Our target is the UPF0147 protein MA03_06815 from Thermofilaceae: MAQEMAPQVRTAIEILKQIADDRGVPRNIRRVATEAIEILMDNKMSTGLRAATVISKLDEVSTDPNMPLFARTKIWQVTSLLEQVKD

Our starting binder is this nanobody, numbered sequentially along the chain: QVQLVESGGGLVQAGGSLRLSCAASGRDDLVVAMGWFRQAQGKEREFVATIRLFLGSTYYTNSVKGRFTISRDDATNTVYLQMNSLKPEDTAIYYCAAFDVLYGSYGYGPEDYPYWGQGTQVTVSS

Predicted complex (target, then binder):
């Protein structure tokens, strides 16, 4: 079933799924990606609130020394996409 | 790749209580919701309760509201169904079900859940 969703949010979800599904990413980071996707799909929040909440969570994990470079790059791509989202 | 194991079923008199448990393992890091279904003899499997693990919200079918409580152990991906004020009509096999973040939709039908336990029998006598 197709949901009406901002293109930036749809693209962010796809990138976050790559992180969550990648066994080369540490479990704590995969769980942050999983939680982020859950938030972005929560119909009880406005799109802007979903985006802001996810940006905050990703910023909290961004200094984790165990994060691989490729995952860090994908997180920055997600943050950049979500910063474009307005209510 | 998610395995679910239920426990806690049994025989109980009407008005009694039981607590069911369901533990998730394997790729349980992807699991975002867990719930309970039940199937009485000769009937289709029906939704009972669900909990969204990160968001904390719960939902119950009308016939169990006020009597059943779904909850989660914060330390593990284990969920519980506390069943109080049991009635003979609650007699069924109870199944734990889960879905992960990669499965793209939420629903309350059996078709929306890719992962299932083997079931635990609950029998409520008059």
């Amino acid at each position: 079933m197709a949901q009406e969703m901002a293109p930036q949010v749809r693209t962010a979800i796809e990138i976050l799924k790559q992180i969550a599904d990648d066994r080369g990413v540490p479990r704590n980071i995969r769980r942050v990606a999983t939680e982020a996707i859950e938030i972005l799909m929560d119909n009880k929040m406005s799109t802007g609130l979903r985006a802001a909440t996810v940006i905050s969570k990703l910023d909290e994990v961004s200094t984790d020394p165990n994060m691989p470079l490729f995952a860090r790059t994908k997180i920055w791509q997600v943050t950049s996409l979500l910063e474009q989202v307005k209510d | 790749q998610v395995q679910l194991v239920e426990s806690g079923g049994g025989l109980v008199q009407a008005g009694g209580s039981l607590r069911l448990s369901c533990a998730a393992s394997g790729r349980d890091d992807l699991v975002v919701a867990m719930g309970w279904f039940r199937q009485a003899q000769g009937k289709e499997r029906e939704f009972v309760a669900t909990i969204r693990l990160f968001l904390g919200s719960t939902y119950y079918t009308n016939s169990v509201k006020g009597r059943f409580t779904i909850s989660r152990d914060d330390a593990t991906n284990t969920v519980y169904l506390q069943m109080n004020s049991l009635k003979p009509e609650d007699t069924a096999i109870y199944y734990c079900a889960a879905f992960d973040v990669l499965y793209g939709s939420y629903g309350y039908g059996p078709e929306d859940y890719p992962y299932w336990g083997q079931g635990t029998q609950v029998t409520v006598s008059s």

Every structure and every effect on binding here is inferred by computation, and none has been measured.

We begin with L55F in CDR2 and L102V in CDR3, and the pair is predicted to diminish binding. In the starting binder, Leu55 rests against the target's Glu38 and Asp42, and Leu102 against its Lys17 and Asp21. The variant cannot be placed on the target with confidence. One side chain grows and the other shrinks, and either could spoil the fit, so we keep both leucines.

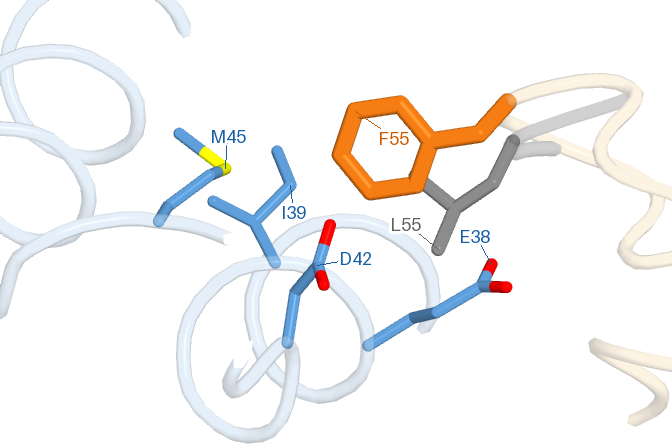
L55F is shown near the target's Glu38, Ile39, Asp42 and Met45, with the old side chain gray, the new one orange and target residues blue, as in the other close-ups. Only one of the repeated predictions is pictured each time, with dashes for its possible hydrogen bonds; a bond that most other predictions lack is treated as absent in the text.

With F54N, in CDR2, the binder is predicted to bind worse. Its Phe54 lies against the target's Arg31, Thr34 and Glu35, whereas the asparagine variant has no reliable docked position. A small polar amide probably cannot replace the broad nonpolar surface of the ring. The starting sequence remains the working design.

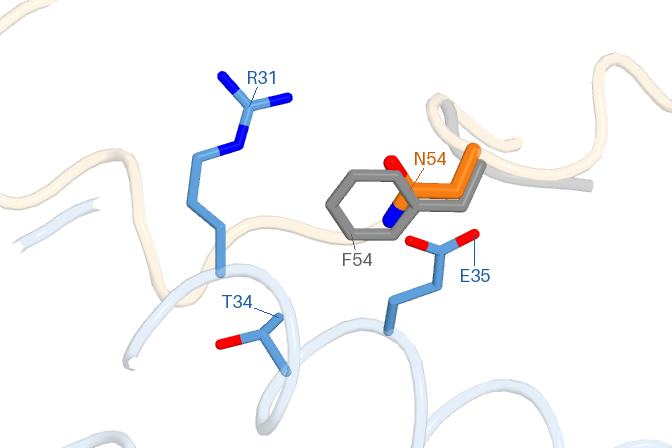
F54N is shown with the target's Arg31, Thr34 and Glu35, the variant laid onto the earlier design's pose.

Now take V32I in CDR1 together with L53F in CDR2. These are predicted to boost binding. The binder's Ile32 meets the target's Glu38 as valine did, and Phe53 grazes that glutamate where leucine had no consistent contact.

The binder also shifts. The backbone at its Phe54 and Leu55 now hydrogen-bonds to Glu38, and the Phe54 ring gives up the target's Thr34 and gains Ile39. The binder's Arg27 loses its packing against the target's Arg23 and moves away from the like charge of Arg30. Better seating of CDR2 may explain the gain, though we cannot credit either change alone. Both enter the working design.

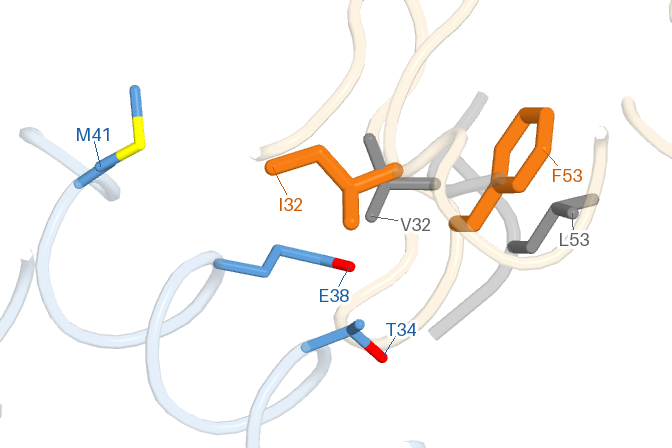
V32I and L53F are shown with the target's Thr34, Glu38 and Met41.

For I32Q in CDR1 combined with L102Q in CDR3, the predicted effect is negative. The binder adopts a different pose. Its residue 32 leaves the target's Glu38 for Arg31 and Thr34, while residue 102 trades Lys17 and Asp21 for a backbone hydrogen bond to Arg23. Polar glutamines may not hold the arrangement that the nonpolar side chains favor, but their effects are inseparable here, and we keep neither.

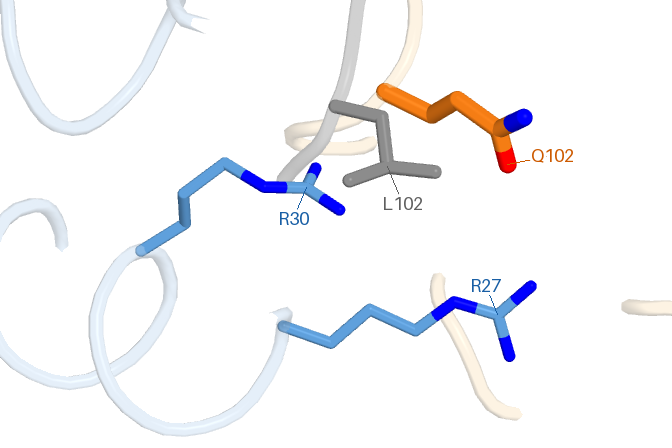
L102Q is shown with the target's Arg27 and Arg30, the old binder laid onto the new pose.

S57V, in CDR2, is predicted to diminish binding. Neither serine nor valine makes lasting contact with the target, and the binder's Phe54 even gains contact with the target's Lys57. The contacts do not explain the loss, and serine stays.

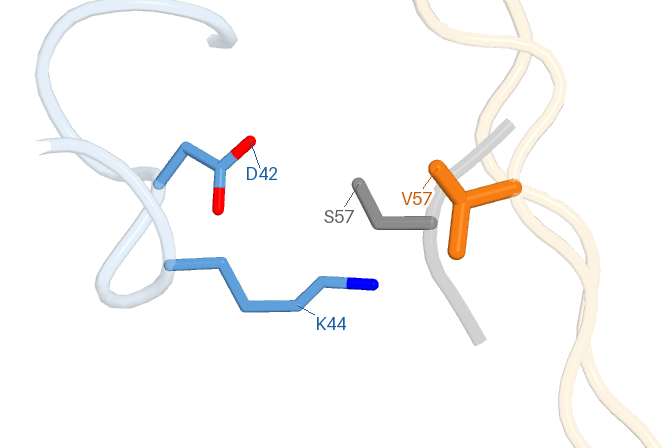
S57V is shown with the target's Asp42 and Lys44.

In CDR3, Y106S leaves predicted binding about the same. The binder's Tyr106 lies against the target's Met5, Ile13 and Met41, while serine only brushes Met1 and Met41. So a residue can look well engaged and apparently contribute little on balance. With nothing gained, the working design retains tyrosine.

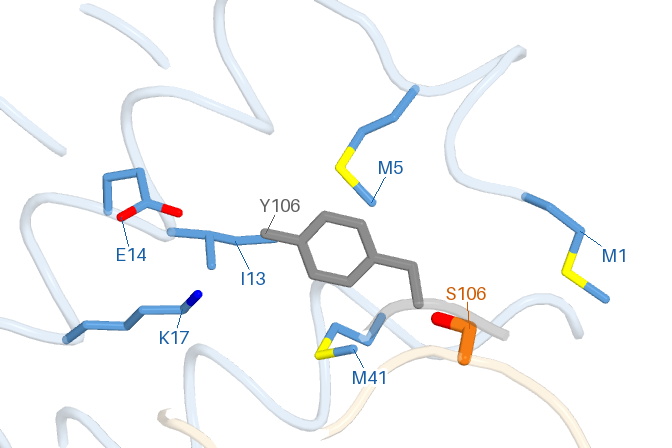
Y106S is shown with the target's Met1, Met5, Ile13, Glu14, Lys17 and Met41.

The variant carrying F53L in CDR2 and G107D in CDR3 is predicted to bind far worse. Beforehand, the binder's Phe53 just reaches the target's Glu38, and Gly107 just reaches Met1. Afterwards, no dependable pose emerges. Returning to leucine may unsettle CDR2, or aspartate may add unwelcome charge and restrict a loop that needs glycine's flexibility. We cannot tell which, and both changes are dropped.

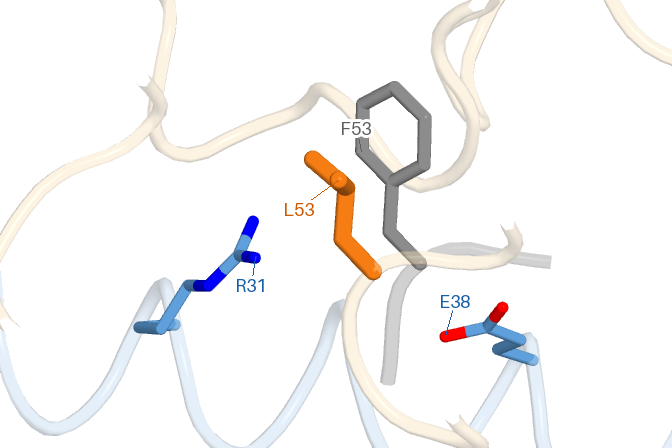
F53L is shown with the target's Arg31 and Glu38.

The predicted effect of L30F, in CDR1, is roughly neutral. Phenylalanine sits against the target's Ala20 just as leucine does. Elsewhere, the binder's Phe54 gains packing with Glu38, but its Arg27 loses a salt bridge to Asp21 and its Tyr106 loses Met41. The site seems to accept a larger side chain without rewarding it, so we keep Leu30.

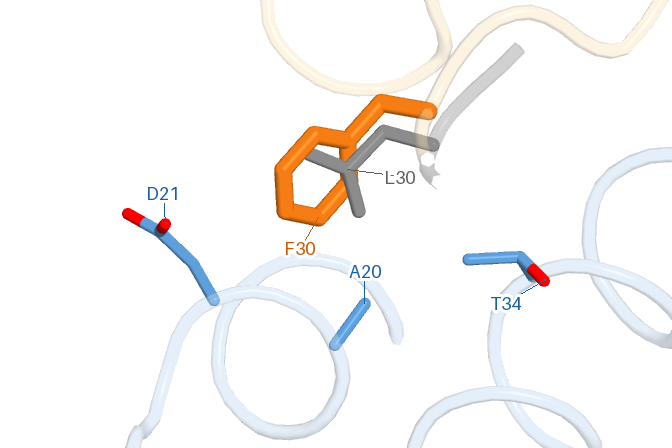
L30F is shown with the target's Ala20, Asp21 and Thr34.

R52N, in CDR2, is predicted to diminish binding sharply. The binder's Arg52 lies against the target's Glu38, and with asparagine the complex has no trustworthy pose. Arginine offers both a long side chain and a positive charge beside that acidic residue, and either could be what is missed. It stays in place.

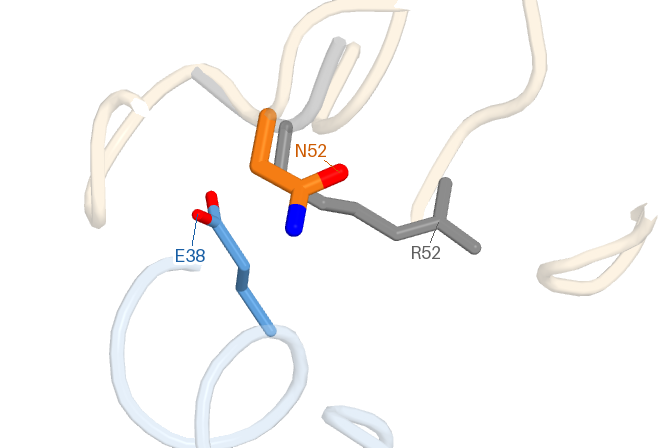
R52N is shown with the target's Glu38.

D29E, in CDR1, is predicted to boost binding. The binder's Asp29 forms a salt bridge with the target's Arg30, whereas Glu29 pairs with Arg23, in a target loop. The charge is the same, but an extra methylene group may let it reach a better-placed partner. The binder's Tyr106 loses contact with Met41 along the way. We carry Glu29 forward.

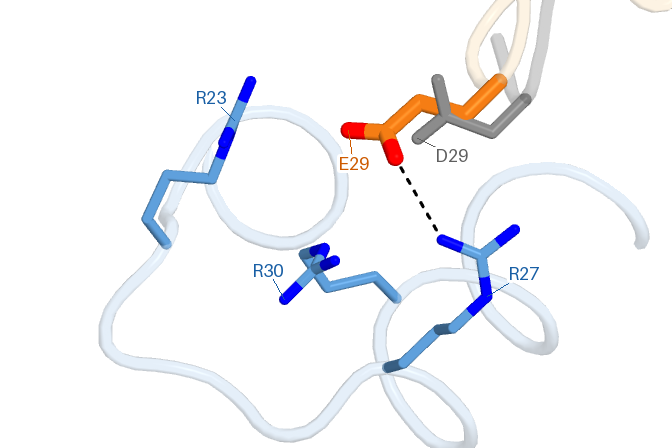
D29E is shown with the target's Arg23, Arg27 and Arg30.

With E111I, in CDR3, the predicted effect is strongly negative. Neither side chain stays in contact with the target, so the interface offers no direct explanation. Replacing a charged residue with a nonpolar, branched one might disturb the loop's own shape. The working design keeps Glu111.

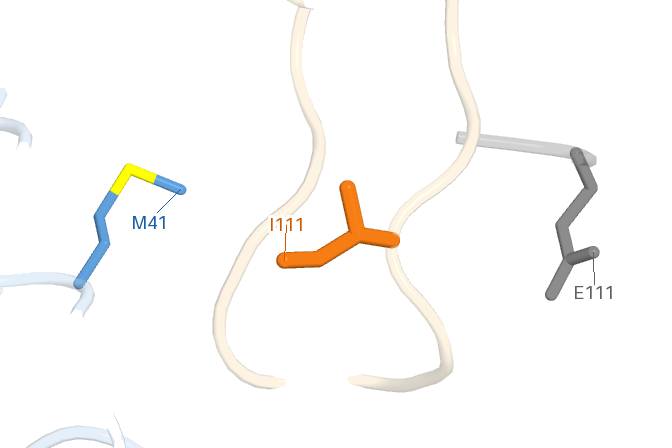
E111I is shown with the target's Met41, the old binder laid onto the new pose.

Back in CDR2, the R52E variant is predicted to bind much worse. In the current working design, Arg52 only skims the target's Glu38, yet replacing it leaves no credible pose. Glutamate would put one negative charge near another. Since neutral asparagine also fares badly, repulsion is probably only part of the story. We keep arginine.

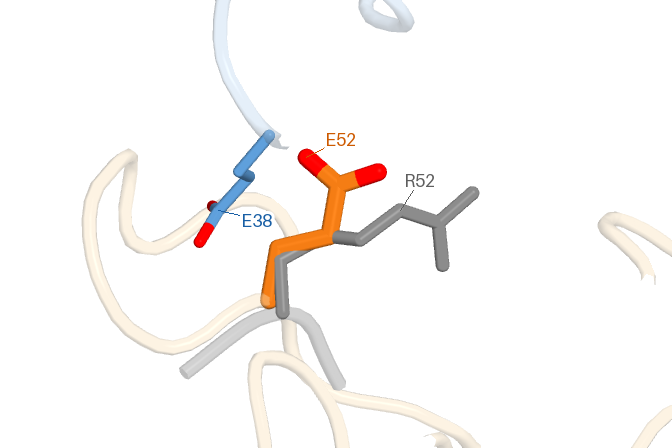
R52E is shown with the target's Glu38.

For Y113F, in CDR3, the predicted effect is positive. This change removes just a hydroxyl group, and neither ring has a regular partner on the target. The new contacts appear in CDR2, where the binder's Arg52 settles against the target's Glu38 and its Leu55 against Ile39. That suggests an indirect effect on how the loops sit, although the contacts do not reveal how. Phe113 joins the working design.

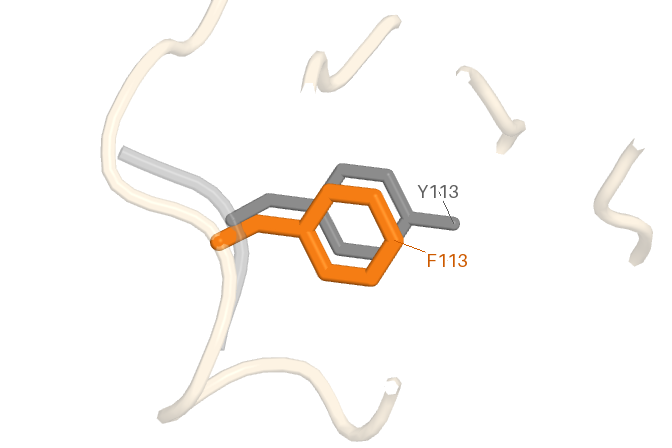
Y113F is shown alone, with no target residue close enough to be drawn.

F54V, in CDR2, is predicted to diminish binding greatly. The binder's Phe54 spans the target's Glu35 and Ile39, and its backbone hydrogen-bonds to Glu38. Valine keeps that bond and touches Glu35 and Glu38, but no longer reaches Ile39. The neighboring Leu55 also loses its packing with Glu38. Being nonpolar is apparently not enough at this position, and we retain the ring.

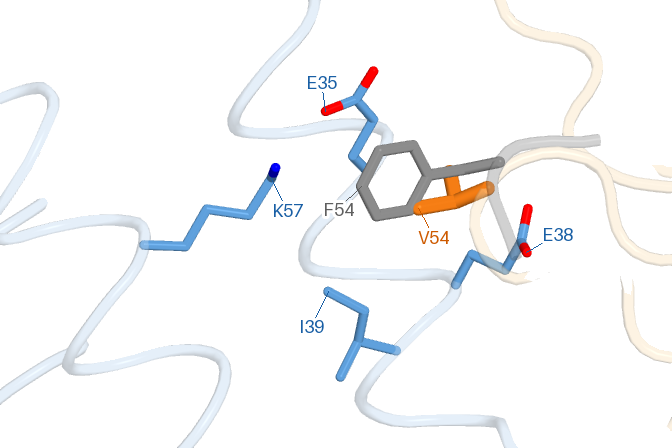
F54V is shown with the target's Glu35, Glu38, Ile39 and Lys57.

At the same position, F54L is predicted to bind worse than the working design. Leucine contacts the target's Glu35, Glu38 and Ile39 and preserves the backbone bond, and the binder's Phe53 adds its own backbone bond to Glu38. However, Leu55 loses its packing with Glu38 and Ile39, and Leu30 loses the target's Ala20. The penalty is smaller than with valine, which suggests that size matters and that the ring helps seat other residues. Phe54 stays.

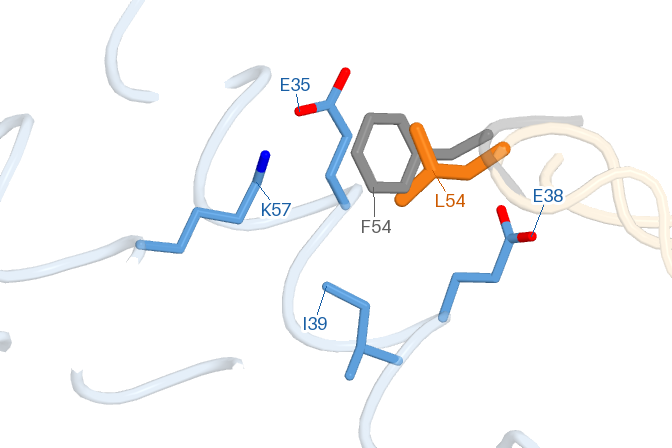
F54L is shown with the target's Glu35, Glu38, Ile39 and Lys57.

One residue along, L55Y has a large negative predicted effect. The binder's Leu55 nestles against the target's Glu38, Ile39 and Asp42. Tyrosine keeps the backbone bond to Glu38 and the contact with Ile39, but swaps the other packing for Met45, while the binder's Phe54 picks up Glu38. The ring may be too bulky for leucine's niche. That would fit the earlier L55F result, though that variant carried another change. We keep leucine.

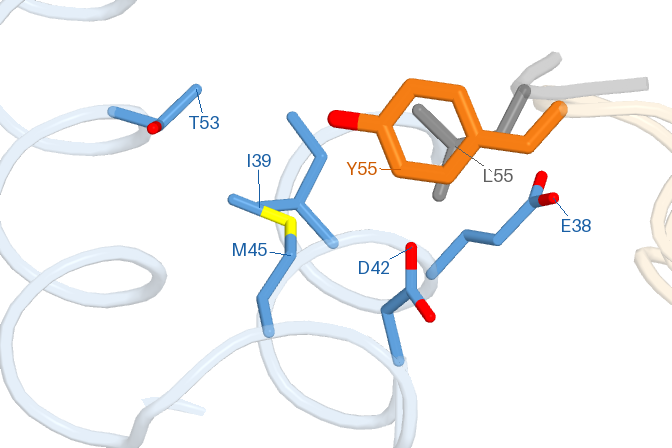
L55Y is shown with the target's Glu38, Ile39, Asp42, Met45 and Thr53.

In CDR1, L30I is predicted to diminish binding. Leucine rests on the target's Ala20, while isoleucine loses that contact and merely grazes Thr34. The binder's Leu102 gains Lys17, apparently without making up the difference. Leucine and phenylalanine both reach Ala20, so isoleucine's branching next to the backbone may point its bulk the wrong way. Leu30 remains.

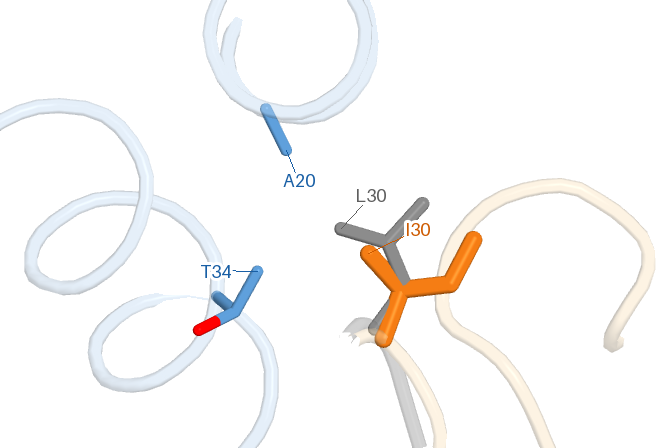
L30I is shown with the target's Ala20 and Thr34.

With Y108W, in CDR3, the binder is predicted to bind better. Its Tyr108 already lies against the target's Met41. Tryptophan keeps that contact and adds a hydrogen bond to the methionine's backbone. An indole suits such a site, offering a broad face for the nonpolar side chain and an NH for a backbone carbonyl. This plausibly outweighs the packing that the binder's Leu55 loses with Glu38, and we adopt Trp108.

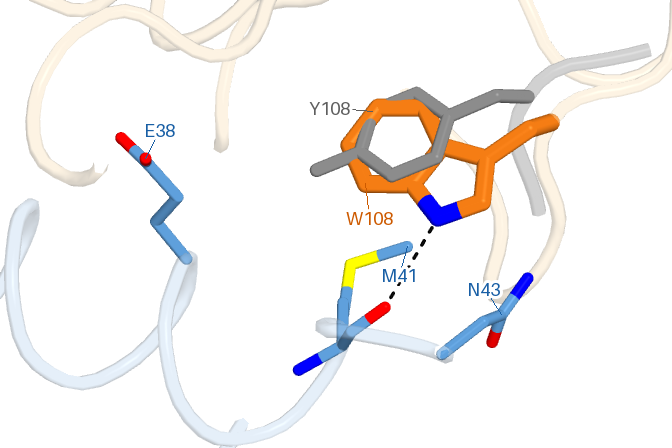
Y108W is shown with the target's Glu38, Met41 and Asn43.

R52Y, in CDR2, is predicted to diminish binding severely. Tyrosine contacts the target's Glu38 as arginine does, and the binder's Ser57 gains a hydrogen bond to Asp42. But the binder's Arg27 loses its salt bridge to Asp21, along with its proximity to the like-charged Arg23, and Ile32 loses the target's Thr34. Touching Glu38 is evidently insufficient. Asparagine, glutamate and tyrosine all lack arginine's positive charge and long, flexible shape, which may be what holds the pose. We keep Arg52.

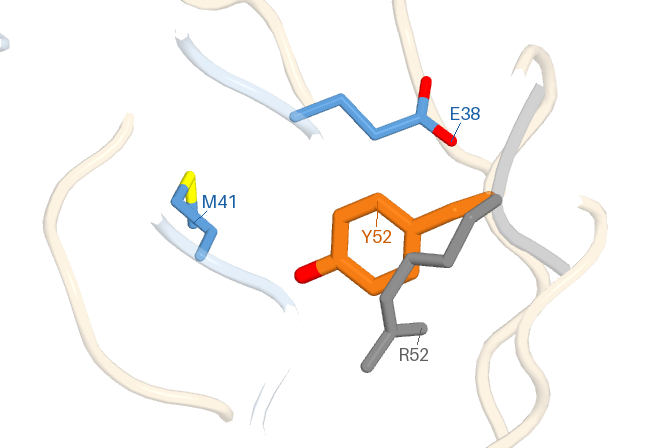
R52Y is shown with the target's Glu38 and Met41.

The best design overall therefore carries D29E, V32I, L53F, Y108W and Y113F. It is predicted to bind far better than the starting nanobody, with a confidently modelled interface.

Here is its sequence: QVQLVESGGGLVQAGGSLRLSCAASGRDELVIAMGWFRQAQGKEREFVATIRFFLGSTYYTNSVKGRFTISRDDATNTVYLQMNSLKPEDTAIYYCAAFDVLYGSYGWGPEDFPYWGQGTQVTVSS

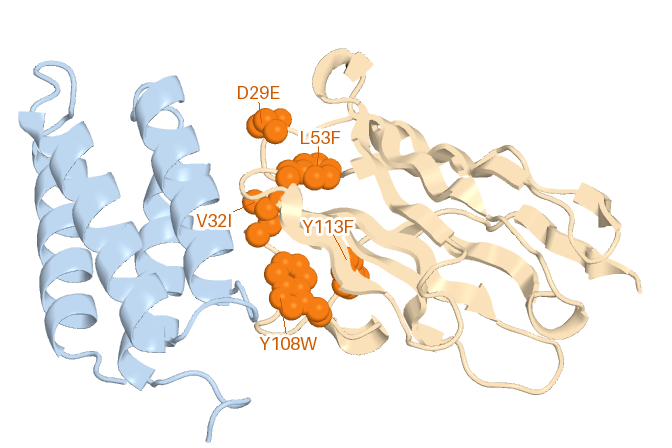
The whole final complex is shown with the target pale blue, the binder pale orange and the side chains that differ from the start as orange spheres.

So what does this target want? The predictions favor a binder centered on the helix running from the target's Thr34 to Met41, and on the loop just beyond. In CDR2, they favor arginine at 52 beside the target's Glu38, a large aromatic at 54 across Glu35 and Ile39, and leucine at 55 against Ile39 and Asp42. The backbone at 54 and 55 hydrogen-bonds to Glu38, and the binder's Thr58 and Tyr59, both untested, engage the target's Lys44 and Asp42.

In CDR3, the predictions favor tryptophan at 108, which engages both the side chain and the backbone of the target's Met41. The binder's untested Phe99 and Val101 add nonpolar packing on the same helix, while its Tyr106 appears replaceable despite its contacts. In CDR1, the binder's Arg27 pairs with the target's Asp21, and position 30 suits leucine or phenylalanine against Ala20. Glutamate is preferred to aspartate at 29, although its salt bridge is not among the final contacts. The binder's Ile32 and Phe53 are favored as a pair, and Leu102 is replaced only in paired changes that fare worse.

The predictions argue against replacing the binder's Arg52, shrinking Phe54, putting a bulky ring at 55 or using isoleucine at 30. They also call for care where there is no steady contact with the target, favoring serine over valine at 57, glutamate over isoleucine at 111, and phenylalanine over tyrosine at 113.